# Fitting a minibinder to HepA

How can a small protein satisfy exposed β-strands, whose backbones need hydrogen bonds, while covering oily side chains bordered by charges? That is the problem at this site on the heterocyst differentiation ATP-binding protein HepA from Rhodobacterales.

The target sequence, possibly a single domain: MTEPDLRARLTLLPQRTALVAGSIRKNLALSRDDLDDTEAWAALQAAALDGVIRAKGGLDAPLGEAGAGLSGGEARRLALARALLRRPRVLLLDEPTEGLDPVTAARALHGIRAYLPDAAILTTSHRSAELGWADRVILLT

The 65-residue starting binder: QPPYSLVFKDTDRSREEIAEKFKDPRPVALWLDSLSPESRRKVREYISGMSGDELAAAFERAPEQ

The two are predicted to dock like this:
Amino acid sequence: MTEPDLRARLTLLPQRTALVAGSIRKNLALSRDDLDDTEAWAALQAAALDGVIRAKGGLDAPLGEAGAGLSGGEARRLALARALLRRPRVLLLDEPTEGLDPVTAARALHGIRAYLPDAAILTTSHRSAELGWADRVILLT
Amino acid sequence: QPPYSLVFKDTDRSREEIAEKFKDPRPVALWLDSLSPESRRKVREYISGMSGDELAAAFERAPEQ
Repeated sequence: MTEPDLRARLTLLPQRTALVAGSIRKNLALSRDDLDDTEAWAALQAAALDGVIRAKGGLDAPLGEAGAGLSGGEARRLALARALLRRPRVLLLDEPTEGLDPVTAARALHGIRAYLPDAAILTTSHRSAELGWADRVILLT
Repeated sequence: QPPYSLVFKDTDRSREEIAEKFKDPRPVALWLDSLSPESRRKVREYISGMSGDELAAAFERAPEQ
């Protein structure tokens, strides 16, 4: 297994501080050479962030250092969209729907799976949306 | 409110396929370090030291949803 194969297989949800000043497009492009707008919007939609980004003026909307201009939850979902663009075989998430209403949470989880149909996805959760979506659940207390 | 949980999504995978995806322990170790302190304690208590084979076995034993 080559080093590029390892990188393609493995993605963590980065912390907010992994975002860079510039634009939404600049941040998404860190994951992909030759990013086109269709794929960018598909990843944002899978992360339940497309509406927010449209309201802010689209892919060229400005973003400050460490994601300034987005809420903490929005910054996490932008990082998720960037992670999805890498097409990982393993996606490791920490409470991915925290702060979302149940309908949006369910939509985002289905969107993530549809975007990555072959990935193993492991999350932490306190929420019914993840438990109802899961193939397997391990209770930790 | 549901109990704090690990949630796994990889439908219809054999134990061997799951173990192969997790054979490199570095991503899980980095993920553990990225969790909040409270979450890290709970998750690490359960999965600390598990190989990819052991993790796959744990998910195979977990109730199917």

Binder residues 4–9 pair with the target's backbone along Ile121–Ser125 and Asp135–Leu140, while binder helices cover nearby hydrophobic surface. All structures and outcomes here are computed predictions, and none is confirmed by experiment.

## S39H+E64A

What do histidine in helix 3 and alanine in the tail do?

Predicted affinity increases greatly. Binder Ser39 only grazes target Asp94 and Glu95, whereas the longer His39 hydrogen-bonds to Glu95. Binder Ala64 gives up most of glutamate's contact with target Arg136. The new bond may help, but neither mutation is tested alone. Both carry forward.

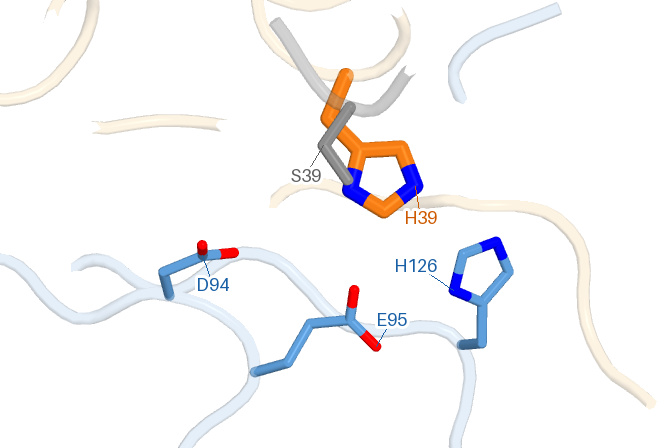
S39H is shown near target Asp94, Glu95 and His126, with the old side chain gray, the new orange and target residues blue. In every panel, a dashed line is a polar contact in that particular model; a bond that most other predictions lack is treated as absent in the text.

## S5A+Q65N

What comes of trimming a strand residue and the last side chain?

The pair is predicted to weaken binding. Binder Ala5 keeps serine's backbone bond to target Ser125. Binder Asn65 trades glutamine's packing against target Ala134 and Val137 for contact with Gly132, possibly a poor exchange. Neither is kept.

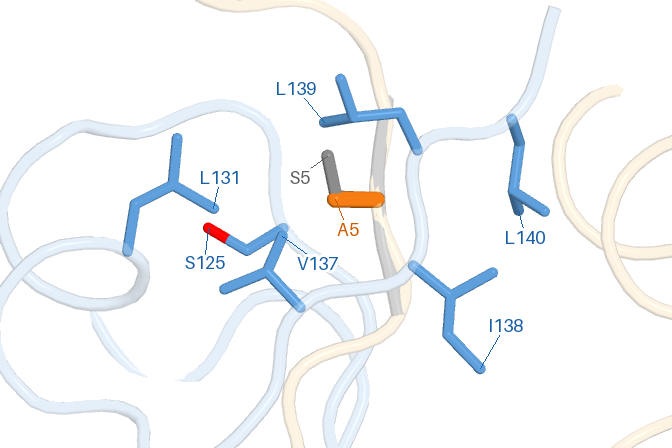
S5A is shown with target Ser125, Leu131 and Leu139.

## F59A+A62M

How does the design fare with alanine in helix 4 and methionine just beyond?

The predicted loss is large. Previously, binder Phe59 rests against target Leu122 and Ile138, and binder Ala62 against target Arg136 and Ile138. The variant cannot be placed reliably, so a cavity or crowding is only conjecture. Both are dropped.

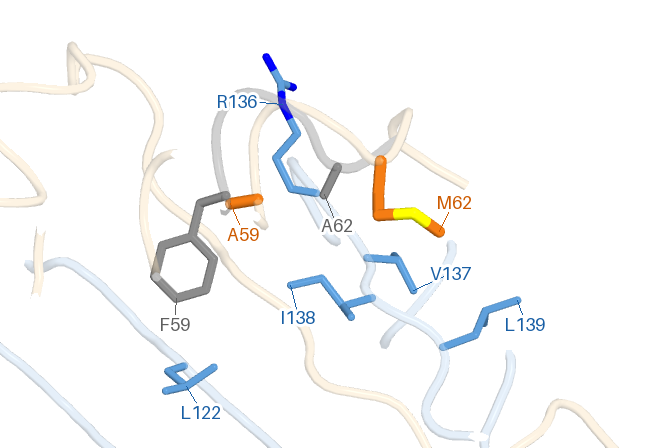
F59A+A62M appears beside target Leu122, Arg136 and Ile138.

## R26Y+F59Y

What if helices 2 and 4 each receive a tyrosine?

The modelled interface deteriorates sharply. Binder Tyr26 reaches target Leu6, where arginine only brushes target Met1. Binder residue 59 shifts from target Leu122 and Ile138 to Arg136, which loses its hydrogen bond with binder Ala62. That rearrangement may be costly, and the pair is discarded.

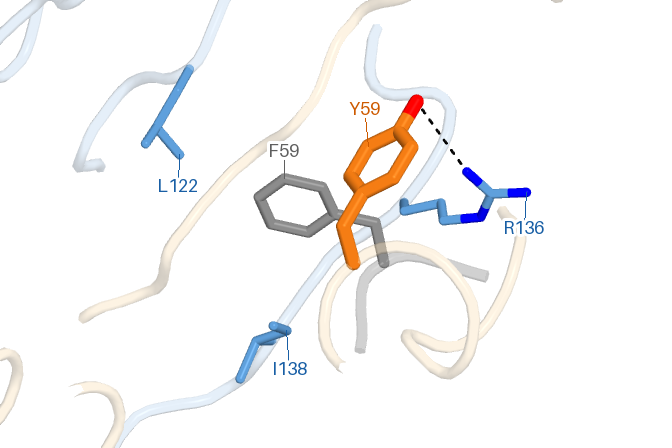
F59Y is drawn with target Leu122, Arg136 and Ile138.

## P2T+F8D

What follows from threonine near the N-terminus and aspartate in the strand?

Predicted affinity decreases steeply, and neither is retained. Binder Pro2 had touched target His126, Arg127 and Leu131, and binder Phe8 had covered target Ala120 and Arg136. No dependable pose emerges, though putting a charge where a ring packs plausibly carries a desolvation cost.

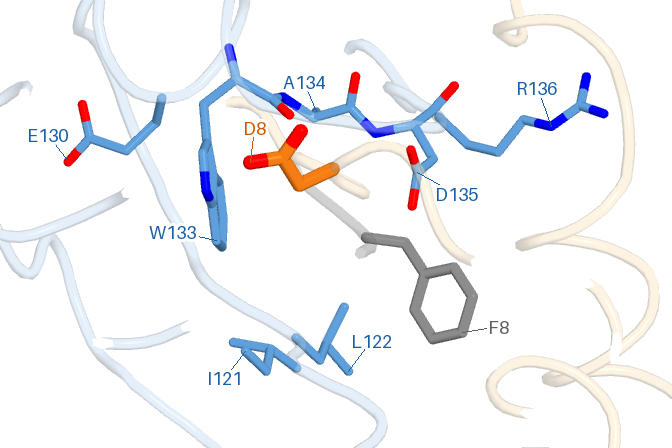
F8D, laid onto the earlier pose, sits near target Leu122, Asp135 and Arg136.

## V7I+F22A

How does a larger strand residue combine with a smaller one in helix 1?

The result is a large predicted loss. In the best design so far, binder Val7 nestles among target Glu130, Leu131, Trp133 and Ala134, while binder Phe22 covers target Val90 and Ala120. The variant's uncertain placement leaves the cause unresolved. It is set aside.

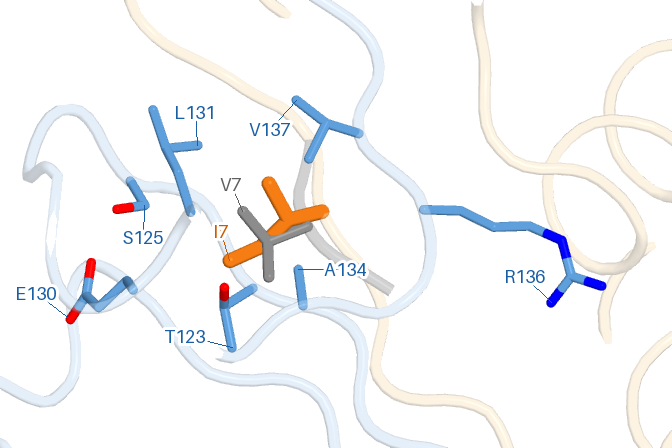
V7I is shown among target Thr123, Glu130, Leu131 and Ala134.

## Q1V+K21L

Do hydrophobic residues at the N-terminus and in helix 1 change anything?

Predicted affinity stays about level. Binder Val1 meets target His126 more fully than glutamine does. Binder Leu21 exchanges lysine's bond to the target Asp118 backbone for packing against target Arg9 and Arg89. Losses elsewhere, including binder His39's hydrogen bond, may offset this. The pair is not adopted.

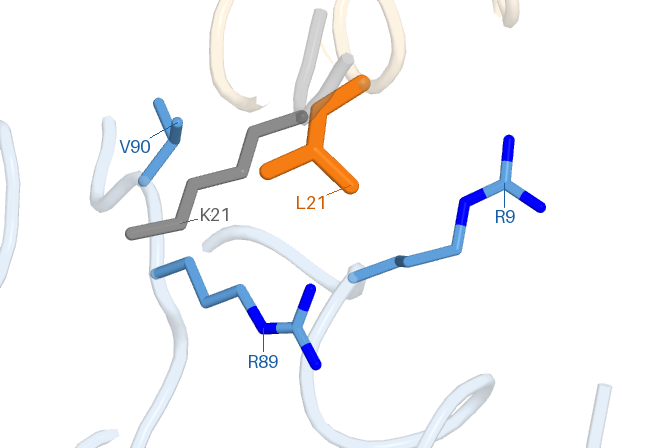
K21L appears near target Arg9, Arg89 and Val90, with the old binder laid onto the new pose.

## L6F+V7M

What happens when neighbouring strand residues both grow?

This is predicted to weaken binding greatly. Binder Leu6 had fitted against target Leu122, Ile138 and Leu140, and binder Val7 against the target's Glu130–Ala134 stretch. Backbone pairing may leave little room for extra bulk, though no trustworthy pose shows this. Neither carries forward.

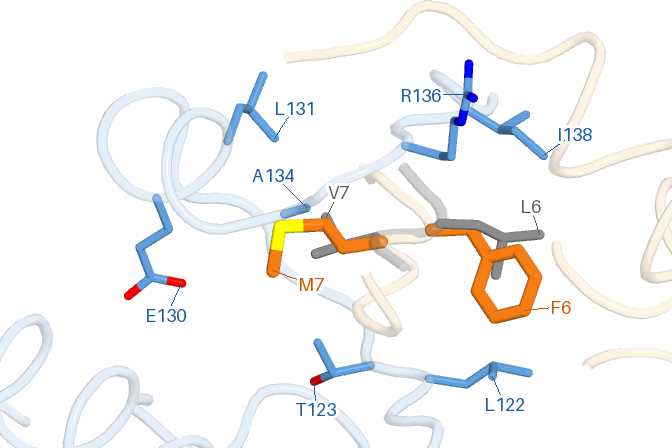
L6F+V7M is drawn with target Leu122, Leu131 and Ile138.

## Y4R+E20Y

And arginine before the strand, with tyrosine in helix 1?

Predicted affinity decreases sharply, and both are dropped. Beforehand, binder Tyr4 lies against target Thr124, His126 and Leu140, while binder Glu20 hardly reaches target Arg89. Losing the ring is the likelier cause, but the new contacts cannot be established.

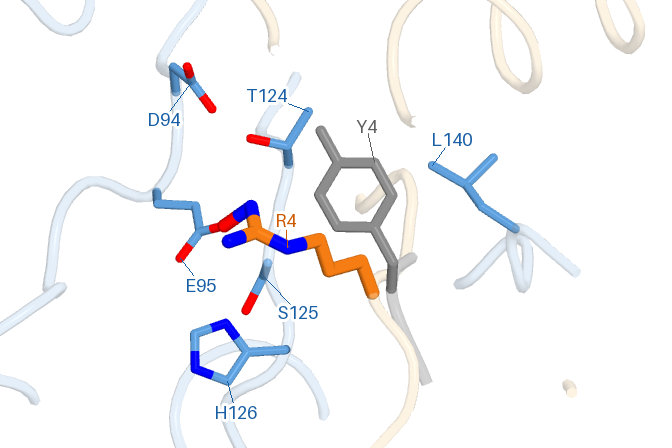
Y4R is shown beside target Thr124, His126 and Leu140.

## S5L+L35I

What do leucine in the strand and isoleucine after helix 2 bring?

They bring a large predicted loss and are discarded. Binder Ser5 had sat by target Ser125 and Leu139, and binder Leu35 on target Asp94 and Thr124. Extra bulk or altered branching could disturb the fit, but the variant's position is too uncertain to tell.

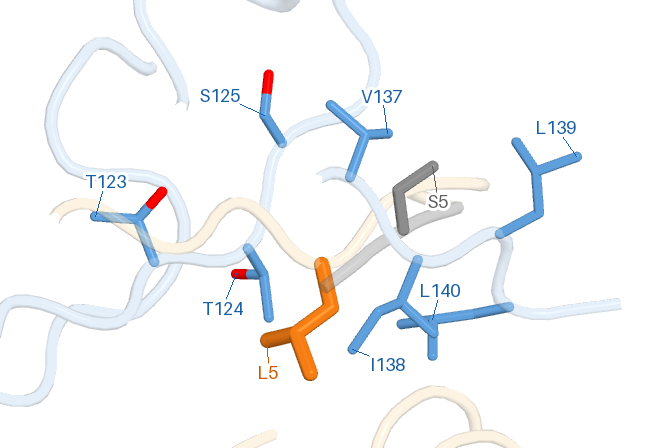
S5L appears with target Ser125, Val137 and Leu139.

## L6Y+K23Q

How does tyrosine in the strand fare alongside glutamine in helix 1?

The modelled interface deteriorates severely, leaving no reliable arrangement. Binder Lys23 has no lasting target contact to lose, so suspicion falls on replacing binder Leu6 with a large, polar-tipped ring among the target's aliphatic side chains. Neither is kept.

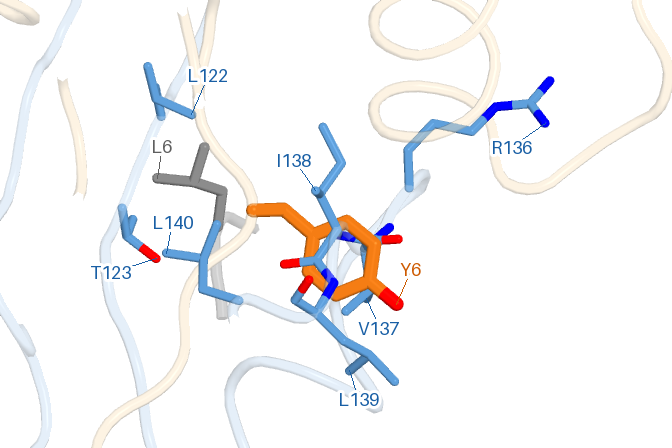
L6Y, laid onto the earlier pose, is shown with target Leu122, Ile138 and Leu140.

## D10V+K21L

What if leucine returns to helix 1, now with valine after the strand?

The modelled interface improves. Binder Val10 keeps aspartate's backbone bond to target Asp135, packs against that residue and adds a backbone bond to target Arg113. Binder Leu21 leaves target Asp118 for Arg9, Leu10 and Arg89. Since Q1V+K21L changes little, D10V probably contributes, perhaps by removing a negative charge near target Asp135. Both carry forward.

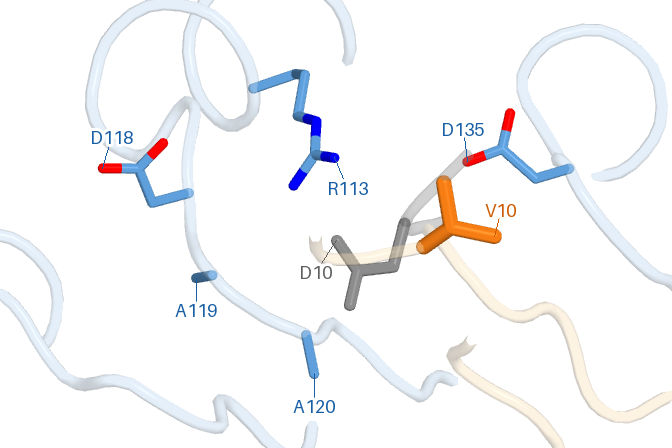
D10V is drawn near target Arg113, Ala120 and Asp135.

## L35N+F59V

What is the effect of asparagine after helix 2 and valine in helix 4?

Predicted affinity decreases greatly. Binder Asn35 keeps leucine's contact with target Asp94 but loses Thr124. Binder residue 59, by now resting on target Ala120, Ile121 and Leu122, moves to Arg136 as valine. Binder Leu6 also loses target Leu122, suggesting looser packing. Both are dropped.

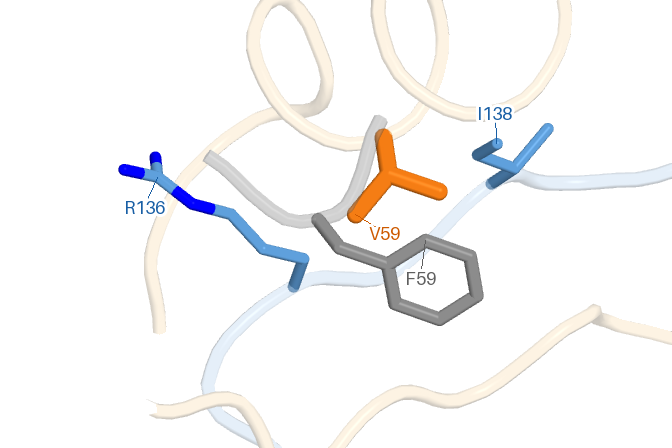
F59V appears by target Arg136 and Ile138, with the old binder laid onto the new pose.

## F22Y+Y46L

How does adding a hydroxyl in helix 1 and removing a ring in helix 3 turn out?

A large predicted loss follows. Binder Tyr22 retains phenylalanine's contact with target Val90 but not Leu10. Binder Leu46 touches target Ile138 and Leu140, just as tyrosine does. These modest shifts do not explain the size of the loss. Neither is retained.

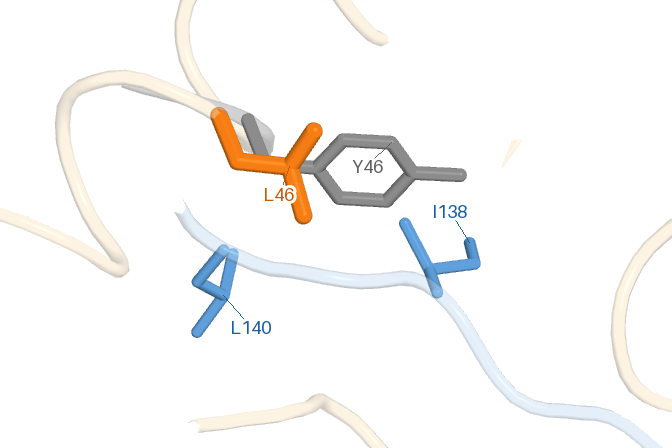
Y46L is shown against target Ile138 and Leu140.

## Y4F+A58F

What about phenylalanine both before the strand and in helix 4?

Predicted binding is essentially unchanged. Binder Phe4 preserves tyrosine's contacts with target Thr124, His126 and Leu140, suggesting the hydroxyl is dispensable. Binder Phe58 keeps alanine's backbone bond and adds packing against target Arg136 and Ile138, without net benefit. The best design so far stands.

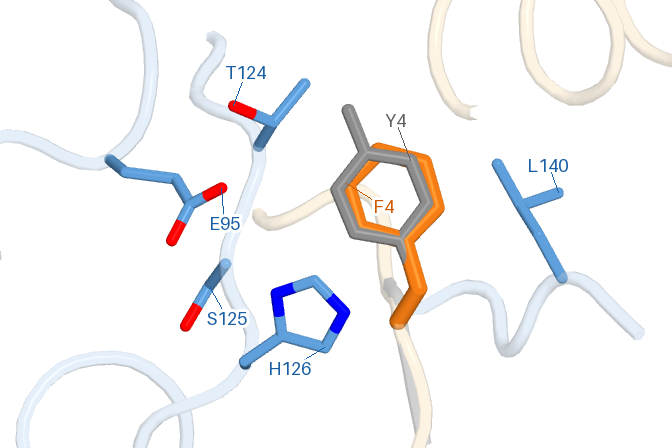
Y4F is drawn beside target Thr124, His126 and Leu140.

## L6W+S34L

Where do tryptophan in the strand and leucine in helix 2 lead?

They are predicted to weaken binding substantially. Binder Leu34 reaches target Leu12 and Pro14, where serine makes only glancing contacts. However, binder Trp6 trades target Leu122 for Ile138, and binder Tyr4 and Ser5 lose packing, as though the indole displaces the strand. Both are discarded.

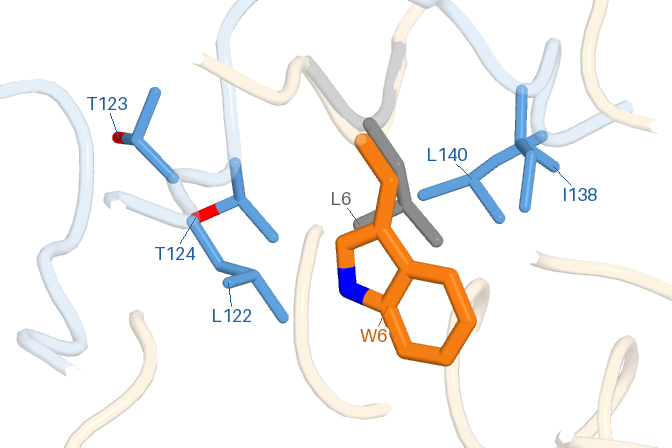
L6W appears among target Leu122, Ile138 and Leu140.

## Q1T+L30A

Does shortening the first residue and one in helix 2 matter?

Predicted affinity holds roughly steady. Binder Thr1 loses glutamine's contact with target His126, while binder Ala30 still reaches target Leu12. Both positions seem tolerant, but neither mutation is adopted.

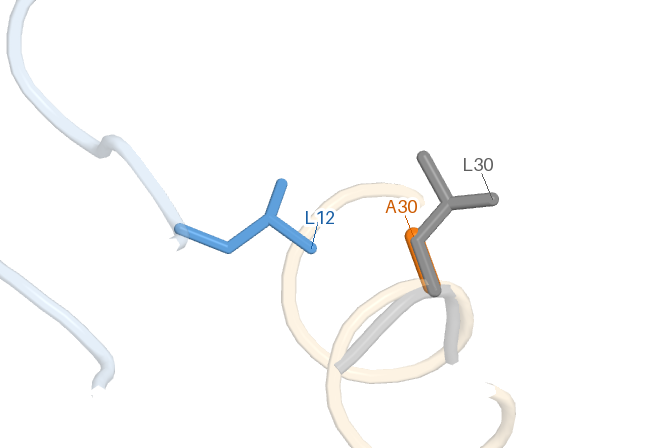
L30A is shown with target Leu12.

## P2L+F59I

What results from leucine near the N-terminus and isoleucine in helix 4?

The pair is predicted to strengthen binding. Binder Leu2 keeps proline's contacts with target His126, Arg127 and Leu131 and adds Ser128. Binder Ile59 gives up phenylalanine's packing and has no persistent target contact, while binder Ser5 gains a hydrogen bond to the target Ser125 backbone. Either leucine's reach or a resettled strand could be responsible. Both are kept.

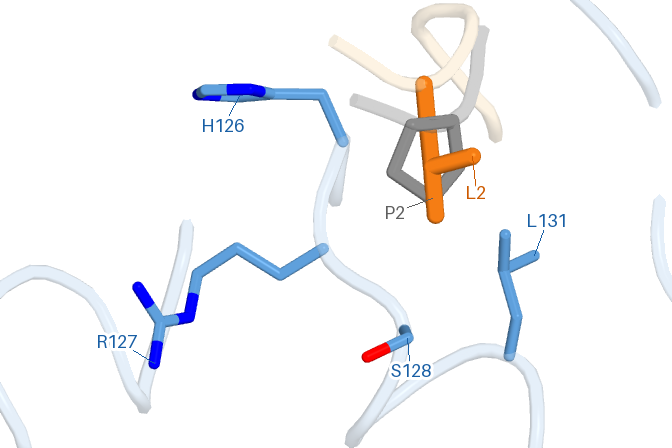
P2L is drawn with target His126, Arg127, Ser128 and Leu131.

## P2L+D10V+K21L+S39H+F59I+E64A

Which design is best overall?

The one combining these mutations, with a large predicted gain over the start: QLPYSLVFKVTDRSREEIAELFKDPRPVALWLDSLSPEHRRKVREYISGMSGDELAAAIERAPAQ

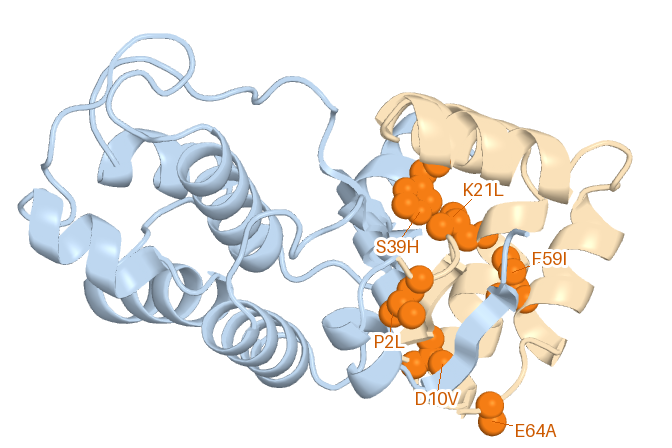
The final complex shows the target in pale blue, the binder in pale orange and side chains that differ from the start as orange spheres.

## What does HepA want from a binder?

The predictions favor a backbone-paired segment at binder positions 4–9 with closely fitted side chains: an aromatic ring at 4, serine at 5, leucine at 6, valine at 7 and phenylalanine at 8. Binder Lys9, never varied, forms a salt bridge with target Asp135. Because mutations come in pairs, each preference is an inference.

Around that core, the favored binder has leucine at 2 and 21, uncharged valine at 10, and histidine at 39 facing target Glu95. It also retains its own Phe22, Leu35 and Tyr46 for packing.

The predictions argue against aromatic rings at binder position 6, extra bulk at 5 or 7, and charge at 4 or 8. Position 59 resists a simple rule: alanine, tyrosine and valine accompany large predicted losses, yet isoleucine accompanies a predicted gain without steadily touching the target.